Engineer: Arg91 on the target stands out: a positively charged helix residue with a second arginine, Arg90, right beside it. Which protein is this, and what does the starting antibody put against that pair?

Analyst: The target is the Fe/B12 periplasmic-binding domain-containing protein from Nostocales, possibly one domain of it. The starting binder is an antibody Fv, numbered sequentially along each chain.

Target sequence: MDEYELRIENLKQALGDRRHQLLVSVATISSAYGIWAYGEKHPVGMVLNDIGFQRPLAQRGNFYYINNISEERLANIDGNVLFFLVHGNRRDREILEELQQRPLWRQLKAVQQNQVYFVDAGHWYSMDILAINAIIDDLFKYLVNAP
Starting design, heavy-chain and light-chain: VH: QVQLQESGPGLVAPSQSLSITCTVSGFSSFFIFENWVRQPPGKGLEWLGMIDKYGLTFYNSALKSRLSISKDNSKSQVFLKMNSLHTDDTARYYCARDVNSAIEYWGQGTTVTVSS VL: DIVLTQSPASLSASVGETVTITCRASGNIKYRLAWYQQKQGKSPQLLVYYADDLADGVPSRFSGSGSGTQYSLKINSLQPDDFGSYYCQHFGLTQTFGGGTKLEIK

Here is the predicted structure of the unmutated complex.
Amino acid sequence: MDEYELRIENLKQALGDRRHQLLVSVATISSAYGIWAYGEKHPVGMVLNDIGFQRPLAQRGNFYYINNISEERLANIDGNVLFFLVHGNRRDREILEELQQRPLWRQLKAVQQNQVYFVDAGHWYSMDILAINAIIDDLFKYLVNAP
Amino acid sequence: QVQLQESGPGLVAPSQSLSITCTVSGFSSFFIFENWVRQPPGKGLEWLGMIDKYGLTFYNSALKSRLSISKDNSKSQVFLKMNSLHTDDTARYYCARDVNSAIEYWGQGTTVTVSS
Amino acid sequence: DIVLTQSPASLSASVGETVTITCRASGNIKYRLAWYQQKQGKSPQLLVYYADDLADGVPSRFSGSGSGTQYSLKINSLQPDDFGSYYCQHFGLTQTFGGGTKLEIK
């Protein structure tokens, strides 16, 4: 069993049956590119599927992402857990702050249940072994070790 | 350290196709696009299109019918193909990488002359 | 489609002067504007991104400003190395460059 498979198995054991009850969404906002969410073909989606999480209906399917989601369709990024990727530049932080003030953001189930986890986009998107380990580390941090 | 280098044909006849290869090295992060930009002699910059690491492409709408951008991640290469060339397509062709949406890294460019 | 109108098209100035180049967008671009310098025979180089953020290594005598449809690049205390062409660019899912401004020594 390689290191990735071992880490996935350890996370599955730590979460137990919760894996099948967690509806895990991954999304982001960019000032330049709008709101995006990730499909099952994207490496992030593949990791979540290997663990056995459920995915929001809009994020199920053999595609990499949904791009340029309108704010009126924010329900497409909702789940009972939302990992939101944060970009480092000032304008992306500003638009994220603005998004969080919108009524439709505040109506998200993940927001109302305080299950939104902001994670570093750079760590999640390198898409090499270090990025995959960072994703697994954050999943342990937020879903196992810090409930 | 990001480096980009273009390789193209130099001289091409009208009505034929242009193919340019960009070899790209350096780290990749979210919202990184490889861009193609051209500059005719003595004129301004014209964006042609861009591609992300998973193959999502966006094109200049005026040129879209003649353009194809593709990539081979195993070789760290991005390709530009332009069909039905005219002499007006004579330009220096740059590949360039945006980071956080602004184009921060530029190749040195390759000159393509369309002439019979 | 966003159209960028860059002015002036050319500008003559002396070393030590302060100059301002403007870029007007056909619609609100919400700070998605960059500025580039291109010296004769060289590739463009990023100066400013997101309207007012200086790129790494760019001297502080360069500054960007603006909002909505109106943006500016200001160059304080011109140096000999600053002469060349300047381009604004709207960025996003599609890209548009301004027509350029040639900054020449007086």
């Amino acid at each position: 069993m390689d290191e990735y498979e071992l880490r996935i198995e350890n996370l599955k054991q730590a979460l137990g049956d919760r894996r099948h009850q967690l509806l895990v969404s991954v999304a982001t906002i960019s000032s330049a590119y709008g709101i995006w969410a990730y499909g099952e073909k994207h490496p992030v989606g593949m990791v979540l599927n290997d663990i056995g999480f459920q995915r929001p209906l809009a994020q199920r399917g053999n595609f990499y992402y949904i791009n340029n989601i309108s704010e009126e369709r924010l329900a497409n990024i909702d789940g009972n857990v939302l990992f939101f990727l944060v970009h480092g530049n000032r304008r992306d932080r500003e638009i994220l702050e603005e998004l969080q003030q919108r009524p439709l953001w505040r109506q998200l189930k993940a927001v109302q249940q305080n299950q939104v986890y902001f994670v570093d986009a750079g760590h999640w998107y390198s898409m090499d072994i270090l990025a995959i380990n960072a994703i697994i580390d954050d999943l342990f941090k937020y879903l196992v070790n810090a409930p | 350290q990001v480096q980009l280098q273009e390789s193209g044909p130099g001289l091409v006849a009208p009505s034929q196709s242009l193919s340019i290869t960009c070899t790209v090295s350096g780290f990749s992060s979210f919202f990184i696009f490889e861009n193609w930009v051209r500059q005719p002699p003595g004129k301004g910059l014209e964006w042609l299109g861009m591609i992300d690491k998973y193959g999502l492409t966006f094109y200049n709408s005026a040129l879209k019918s003649r353009l194809s951008i593709s990539k081979d991640n195993s070789k760290s290469q991005v390709f530009l193909k332009m069909n039905s060339l005219h002499t007006d397509d004579t330009a220096r062709y740059y590949c360039a990488r945006d980071v956080n949406s602004a184009i921060e890294y530029w190749g040195q460019g390759t000159t393509v002359t369309v002439s019979s | 489609d966003i159209v960028l109108t860059q002015s002036p098209a050319s500008l003559s100035a002396s070393v030590g002067e302060t100059v301002t180049i403007t870029c007007r967008a056909s619609g609100n671009i919400k700070y998605r504007l960059a500025w580039y310098q291109q010296k004769q025979g060289k590739s463009p180089q990023l100066l400013v991104y997101y309207a007012d953020d200086l790129a790494d290594g760019v001297p502080s005598r360069f500054s960007g400003s603006g909002s909505g449809t109106q943006y500016s690049l200001k160059i304080n205390s011109l140096q000999p190395d600053d002469f060349g062409s300047y381009y604004c660019q709207h960025f996003g899912l599609t890209q548009t460059f301004g027509g350029g401004t040639k900054l020449e020594i007086k």

The light-chain covers the arginines. Light-chain Asp52 forms salt bridges with both, light-chain Asp53 forms one with Arg90, and light-chain Tyr31 and Tyr50 lie against Arg91. The heavy-chain covers a more aromatic surface, including target Tyr33, Trp36, Tyr65 and Tyr125. Structures and outcomes alike are computed: the effect of each edit is inferred from how a structure prediction model scores the interface, and nothing has been measured.

Engineer: Start with heavy-chain Ser29Gly, in CDR-H1. What does the serine do, and does glycine change anything?

Analyst: Ser29 has no lasting contact with the target. Predicted affinity is essentially unchanged, so the starting design remains the best design so far. Gly29 makes no lasting contact either, which fits: little was there to lose.

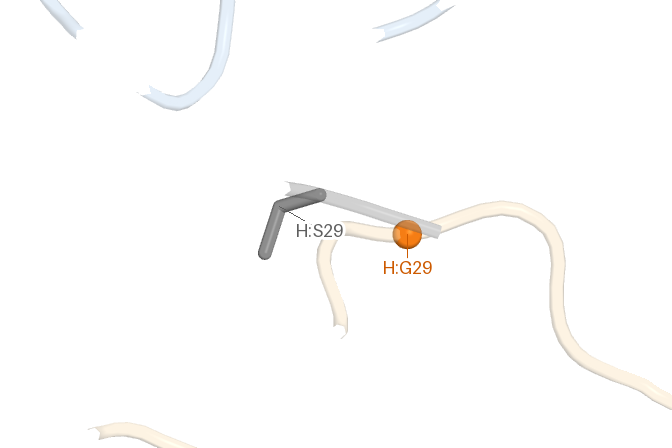
Heavy-chain Ser29Gly, with the old side chain in gray and the new one in orange; target residues would be blue, but none is close enough to be drawn. Here and below, any dashes link polar atoms that lie close in one sampled model; only those that persist from model to model count as bonds in the text.

Engineer: Next is heavy-chain Leu56Phe, in CDR-H2. What is the leucine touching?

Analyst: Leu56 lies against target Trp36 and Tyr65. The Phe56 mutant is expected to be a weaker binder, and the edit is dropped. Phe56 keeps Tyr65 but loses Trp36. Nearby, heavy-chain Tyr54 gains a hydrogen bond to target His42, while heavy-chain Phe31 lets go of target Ser30 and light-chain Leu93 lets go of target Asn68. Phenylalanine is larger than leucine, so a likely reason is that there is little room for it here.

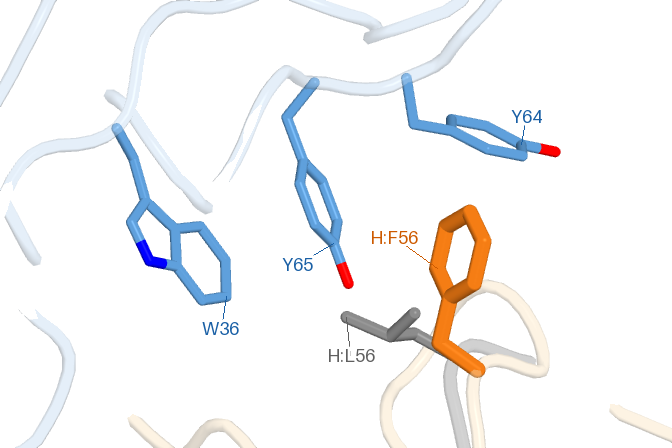
Heavy-chain Leu56Phe near target Trp36, Tyr64 and Tyr65.

Engineer: Still on the starting design, take heavy-chain Phe30His in CDR-H1. That swaps a greasy ring for a more polar one. What is at stake?

Analyst: Phe30 rests against target Tyr38, His87 and Tyr125. Even so, predicted affinity hardly moves, and the edit is not carried forward. His30 loses all three neighbors and only grazes target Gly122. The contacts don't explain why that costs nothing; perhaps Phe30 contributes little in this particular design.

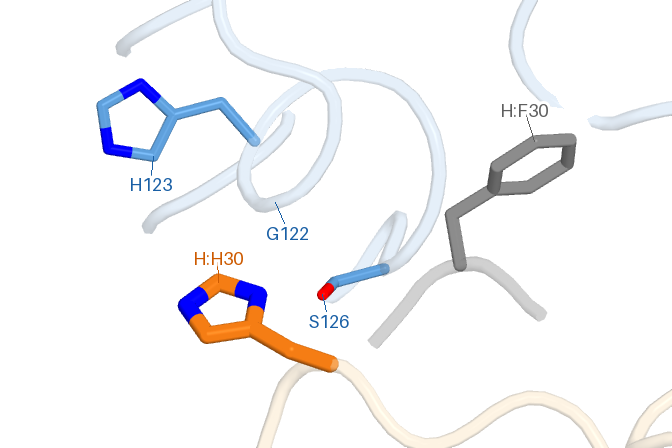
Heavy-chain Phe30His near target Gly122, His123 and Ser126.

Engineer: Now two light-chain edits together, Tyr31Phe + Asp52Tyr, in CDR-L1 and CDR-L2. Both positions face the arginines, don't they?

Analyst: Yes. Tyr31 lies against target Arg91, and Asp52 has its salt bridges with Arg90 and Arg91. The double mutant is predicted to bind less tightly, so neither edit is kept. Phe31 has no lasting contact, and Tyr52 only brushes Arg91. Light-chain Asp53 picks up a salt bridge with Arg91, which evidently does not make up the difference. Losing a negative charge beside two positive ones is a plausible cause, but the pair cannot say which edit matters more.

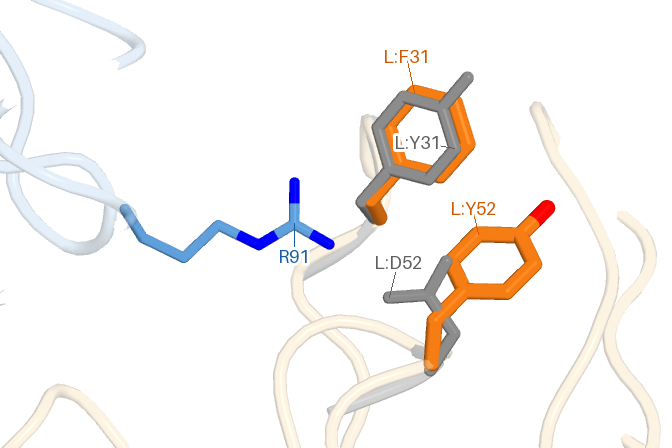
Light-chain Tyr31Phe + Asp52Tyr near target Arg91.

Engineer: Back to heavy-chain position 56, with the leucine removed almost entirely: Leu56Gly. It gives up a side chain that touches target Trp36 and Tyr65. What follows?

Analyst: This mutant is expected to be a stronger binder. It becomes the best design so far, and Gly56 is carried forward. Gly56 itself only skims Tyr65, but its neighbors do more: heavy-chain Phe30 now reaches target Leu85, heavy-chain Asp52 lies against Tyr65, and heavy-chain Lys53 lies against Tyr125. Since the larger phenylalanine was predicted to hurt and the much smaller glycine to help, the likely reason is that bulk at this position gets in the way.

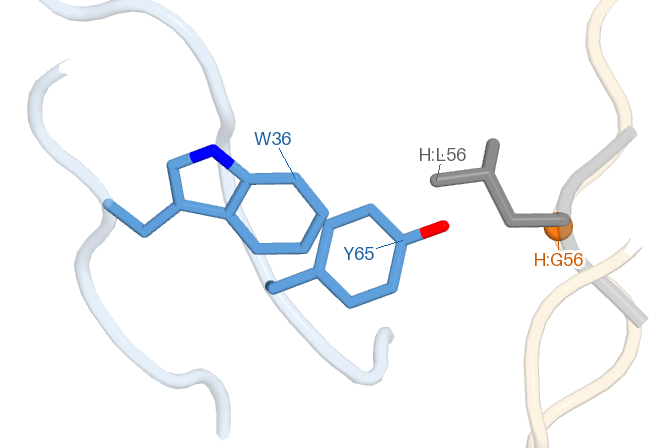
Heavy-chain Leu56Gly near target Trp36 and Tyr65.

Engineer: On the Gly56 design, heavy-chain Ser29Gly returns, paired with Ile32Thr, also in CDR-H1. Does either old residue touch the target?

Analyst: Hardly. Ser29 just reaches target Tyr125, and Ile32 has no lasting contact. Predicted affinity is higher for the double mutant, so it becomes the best design so far, now with Gly29, Thr32 and Gly56. Neither new residue holds on to the target. The visible change is elsewhere: the backbone of heavy-chain Ser101 now hydrogen-bonds to target Tyr33, in place of the serine's looser packing there, and heavy-chain Lys53 leaves target Met127. The gain may come from a subtle shift of the loop, but the contacts don't settle it. Nor can it be credited to one edit: Ser29Gly alone made no difference in the starting design, and Ile32Thr has not been tried alone.

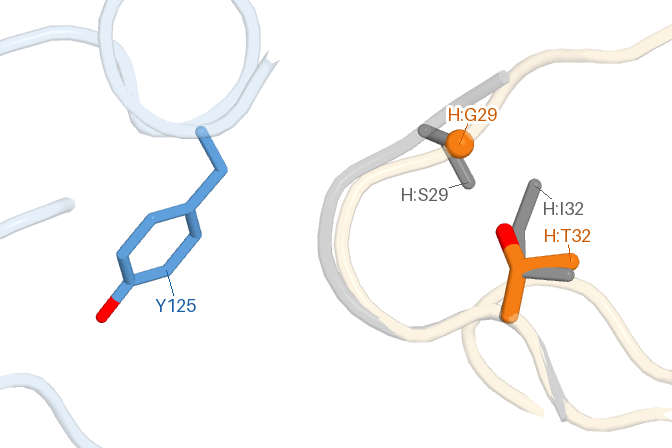
Heavy-chain Ser29Gly + Ile32Thr near target Tyr125.

Engineer: Next, one edit per chain: heavy-chain Phe33Tyr in CDR-H1 + light-chain Tyr50Ile in CDR-L2. What do those two residues hold?

Analyst: Heavy-chain Phe33 lies against target Tyr33. Light-chain Tyr50 does more: it rests on target Ser31, Asn89 and Arg91, its side chain hydrogen-bonds to the backbone of Ala32, and its own backbone hydrogen-bonds to Arg91. The mutant is expected to be a much weaker binder, and both edits are left out. The model no longer places the antibody with any confidence, so there are no new contacts to read. Isoleucine has neither an aromatic ring nor a hydroxyl, which could account for much of the loss, though the two edits can't be separated.

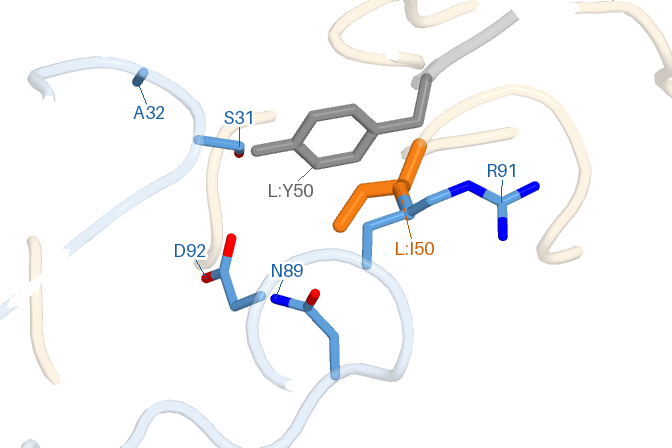
Light-chain Tyr50Ile near target Ser31, Ala32, Asn89, Arg91 and Asp92.

Engineer: Heavy-chain position 33 comes up again, as Phe33Val, this time with light-chain Gly92Arg in CDR-L3. What does the glycine do?

Analyst: Light-chain Gly92 sits close to target Ala32 and Tyr33 without gripping either, while heavy-chain Phe33 again covers target Tyr33. Predicted affinity is much lower, and the best design so far is unchanged. Once more the model finds no reliable placement. Arginine is far bulkier than glycine, and valine lacks phenylalanine's ring; either could be responsible.

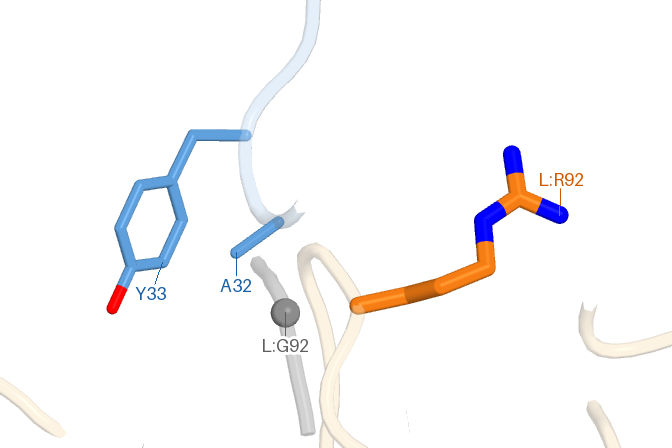
Light-chain Gly92Arg near target Ala32 and Tyr33.

Engineer: Now heavy-chain Phe30Pro + Ser101Ala, in CDR-H1 and CDR-H3. Has Phe30's role changed since the histidine edit?

Analyst: It has grown. In the best design so far, Phe30 rests against target Thr28, Leu85, His87, Ala121 and Tyr125, and Ser101 makes its backbone hydrogen bond to target Tyr33. The double mutant is expected to be a weaker binder, so both edits are set aside. Pro30 keeps Tyr125 and adds Gly122 but loses the other four, while Ala101 lies against Tyr33 without the hydrogen bond. Proline is smaller than phenylalanine and has no aromatic ring, which may explain the lost coverage, but this mutant alone can't divide the blame.

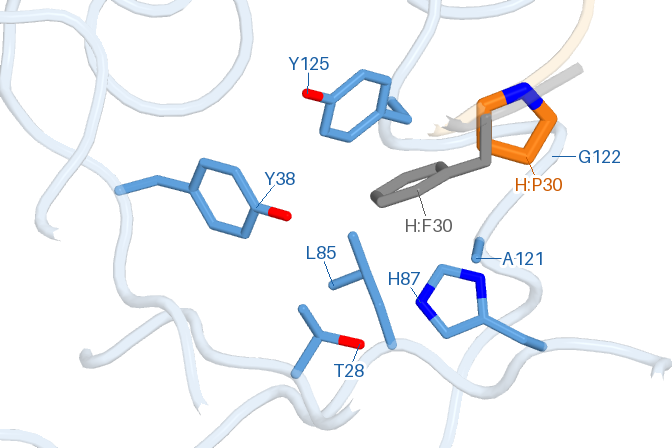
Heavy-chain Phe30Pro near target Thr28, Tyr38, Leu85, His87, Ala121, Gly122 and Tyr125.

Engineer: Another cross-chain pair: heavy-chain Tyr54Phe in CDR-H2 + light-chain Arg32Phe in CDR-L1. What would be given up?

Analyst: Heavy-chain Tyr54 hydrogen-bonds to target His42 and also covers His42, Tyr64, Tyr65 and Met127. Light-chain Arg32 lies against target Ala32. The prediction is for much weaker binding, and neither edit is carried forward. The modelled placement is too uncertain to give new contacts. Tyr54Phe removes a hydroxyl and Arg32Phe removes a positive charge; which matters more stays open.

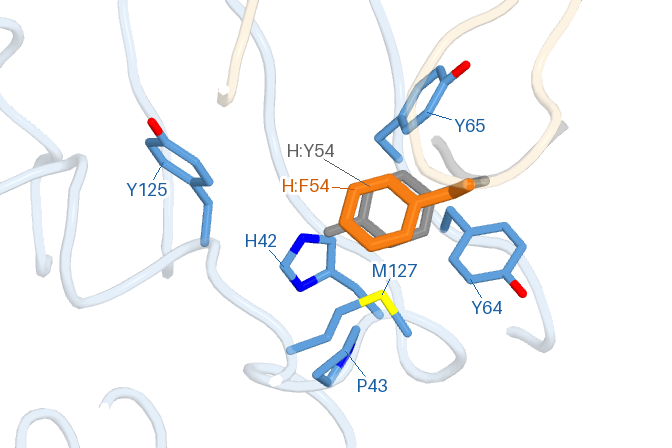
Heavy-chain Tyr54Phe near target His42, Pro43, Tyr64, Tyr65, Tyr125 and Met127.

Engineer: What about two neighbors in CDR-H1, heavy-chain Phe30Leu + Phe31Met? Both replacements are still greasy.

Analyst: Phe30 has the five neighbors already named, and Phe31 covers target Ser30, Tyr33, Trp36 and His87. This mutant is predicted to be a far poorer binder, and the phenylalanines stay. Leu30 only grazes Gly122 and Tyr125. Met31 holds up better, keeping Tyr33, Trp36 and His87 and adding Tyr125, but it loses Ser30. The likely lesson is that greasiness alone does not replace aromatic rings here, though the pair hides each edit's share.

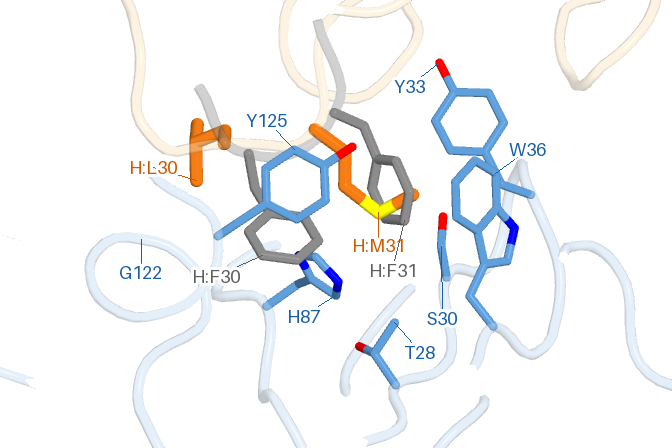
Heavy-chain Phe30Leu + Phe31Met near target Thr28, Ser30, Tyr33, Trp36, His87, Gly122 and Tyr125.

Engineer: Light-chain Tyr50 again, now with its ring kept: Tyr50Phe + Leu93Ile, the second in CDR-L3. What does Leu93 touch?

Analyst: Leu93 lies against target Tyr33 and Asn68, and Tyr50 has the contacts described earlier. Predicted affinity falls sharply, so both edits are rejected. Phe50 keeps Ser31, Arg91 and the backbone hydrogen bond to Arg91, but loses Asn89 and the side-chain hydrogen bond to the backbone of Ala32. Ile93 keeps Tyr33 and loses Asn68. Phenylalanine has no hydroxyl to make that bond, a probable part of the cost, with the isoleucine's share unknown.

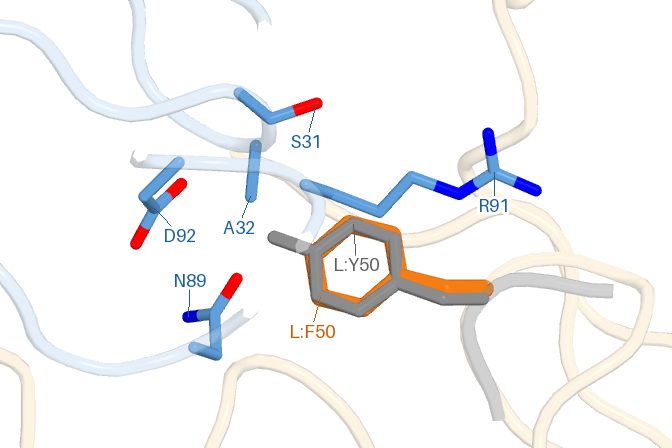
Light-chain Tyr50Phe near target Ser31, Ala32, Asn89, Arg91 and Asp92.

Engineer: Heavy-chain Ser101Ala can now be seen without a partner. Does the hydrogen bond to target Tyr33 matter?

Analyst: That bond comes from Ser101's backbone, not its side chain. Predicted affinity stays about level, and serine is retained. Ala101 only skims target Ala32 and Tyr33, and the bond is no longer seen. The serine side chain was not making it, so a small effect is reasonable.

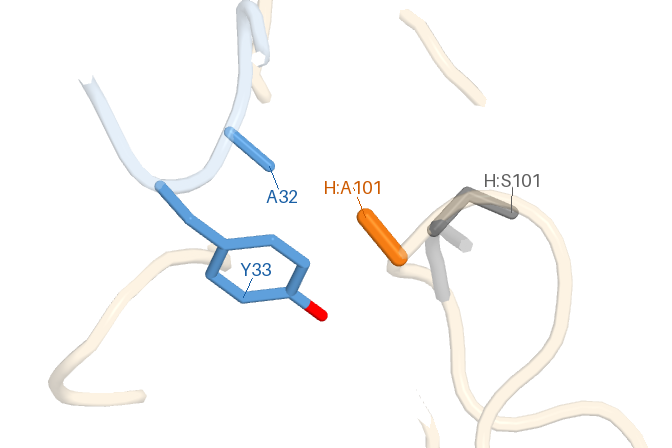
Heavy-chain Ser101Ala near target Ala32 and Tyr33.

Engineer: And heavy-chain Phe30Pro alone, against the same five target neighbors?

Analyst: On its own, it is still expected to be a weaker binder, so Phe30 stays. Pro30 keeps His87, Ala121 and Tyr125 but loses Thr28 and Leu85. With Ser101Ala alone making no real difference, the proline probably accounts for most of the loss in the earlier pair. Its smaller, non-aromatic side chain covers less of the target.

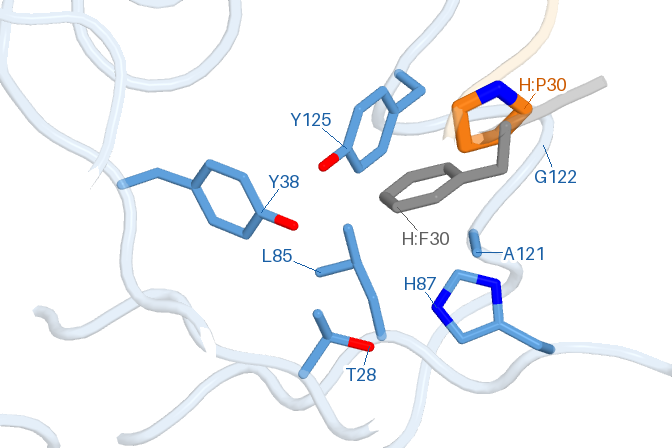
Heavy-chain Phe30Pro near target Thr28, Tyr38, Leu85, His87, Ala121, Gly122 and Tyr125.

Engineer: Heavy-chain Val99Glu puts a negative charge into CDR-H3. Is anything in reach?

Analyst: Val99 has no lasting contact with the target. The mutant is expected to bind about as well as the best design so far, which keeps its valine. Glu99 finds no partner either, so the added charge probably has nothing nearby to act on.

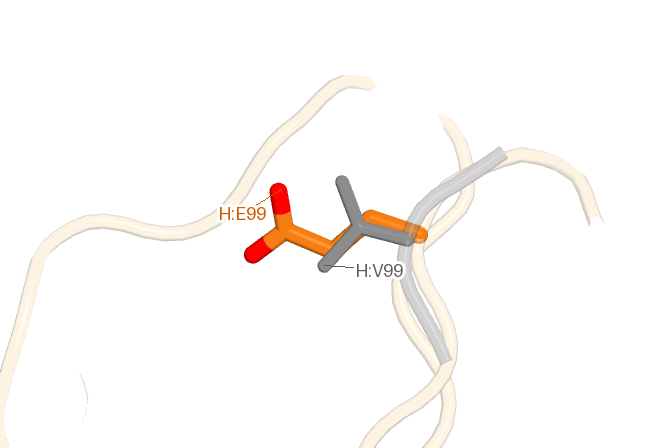
Heavy-chain Val99Glu, with no target residue close enough to be drawn.

Engineer: Then the arginines again: light-chain Asp53Tyr, in CDR-L2, with Asp53 bound to Arg90 by a salt bridge. Can tyrosine take over?

Analyst: It tries, but the mutant is expected to be a much weaker binder, and Asp53 stays. The Tyr53 side chain hydrogen-bonds to the backbones of target Arg90 and Arg91 and lies against Arg90. Those contacts apparently don't replace the attraction between opposite charges. This is a single edit, so the predicted loss belongs to it.

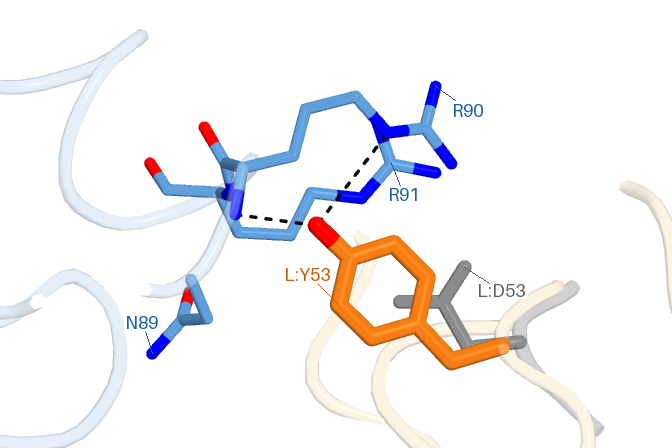
Light-chain Asp53Tyr near target Asn89, Arg90 and Arg91.

Engineer: And light-chain Tyr31Trp, in CDR-L1, where the tyrosine lies against target Arg91?

Analyst: Predicted affinity is lower, and tyrosine is kept. Trp31 still lies against Arg91, so the contacts don't explain the drop. Tryptophan's larger size may be a poor fit.

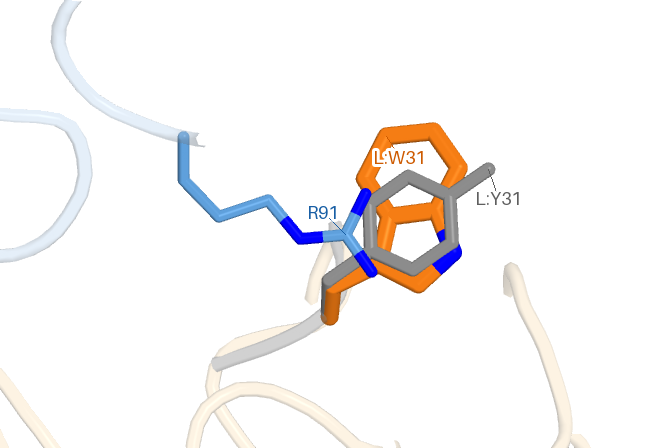
Light-chain Tyr31Trp near target Arg91.

Engineer: So which design comes out ahead overall?

Analyst: The one with heavy-chain Ser29Gly + Ile32Thr + Leu56Gly and an unchanged light-chain. It is expected to be a much stronger binder than the starting design, and its interface is modelled with confidence. Whether it really binds is unknown.

Final design, heavy-chain and light-chain: VH: QVQLQESGPGLVAPSQSLSITCTVSGFSGFFTFENWVRQPPGKGLEWLGMIDKYGGTFYNSALKSRLSISKDNSKSQVFLKMNSLHTDDTARYYCARDVNSAIEYWGQGTTVTVSS VL: DIVLTQSPASLSASVGETVTITCRASGNIKYRLAWYQQKQGKSPQLLVYYADDLADGVPSRFSGSGSGTQYSLKINSLQPDDFGSYYCQHFGLTQTFGGGTKLEIK

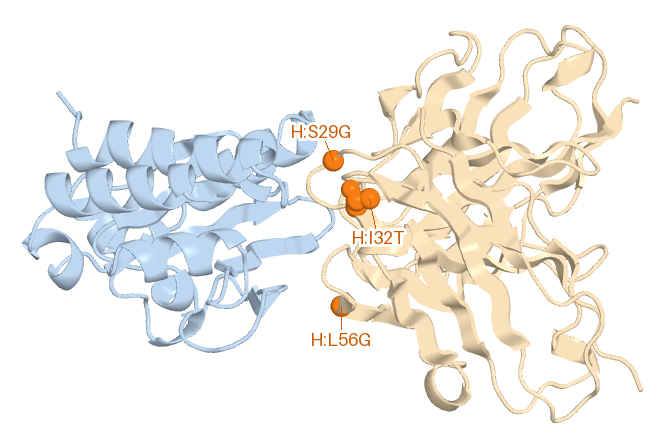
The whole final complex, with the target in pale blue, the binder in pale orange, and the side chains that differ from the start as orange spheres.

Engineer: What, then, does this target want from a binder?

Analyst: The predictions favor negative charge against Arg90 and Arg91. Light-chain Asp53 has the clearest support, since replacing it alone costs a great deal; Asp52 looks similar but was tested only alongside Tyr31Phe. Light-chain Tyr31 is best left as tyrosine. Light-chain Tyr50 seems to need both ring and hydroxyl, though each test of it included a second edit.

On the heavy-chain, the predictions favor aromatic residues in CDR-H1. Phe30 matters in the improved design, where proline alone weakens it, even though histidine was tolerated in the starting one. Phe31 and Phe33 probably belong with it, as does Tyr54 in CDR-H2, but none of those three was tested alone.

Position 56 favors glycine, and bulk there is best avoided. Gly29 and Thr32 help as a pair on that background, for reasons the contacts don't show. Heavy-chain positions 99 and 101 tolerate the changes tried, so they offer some freedom. The broader lesson is to protect the charged and aromatic contacts, and to remember that a smaller residue can help when it lets its neighbors reach the target.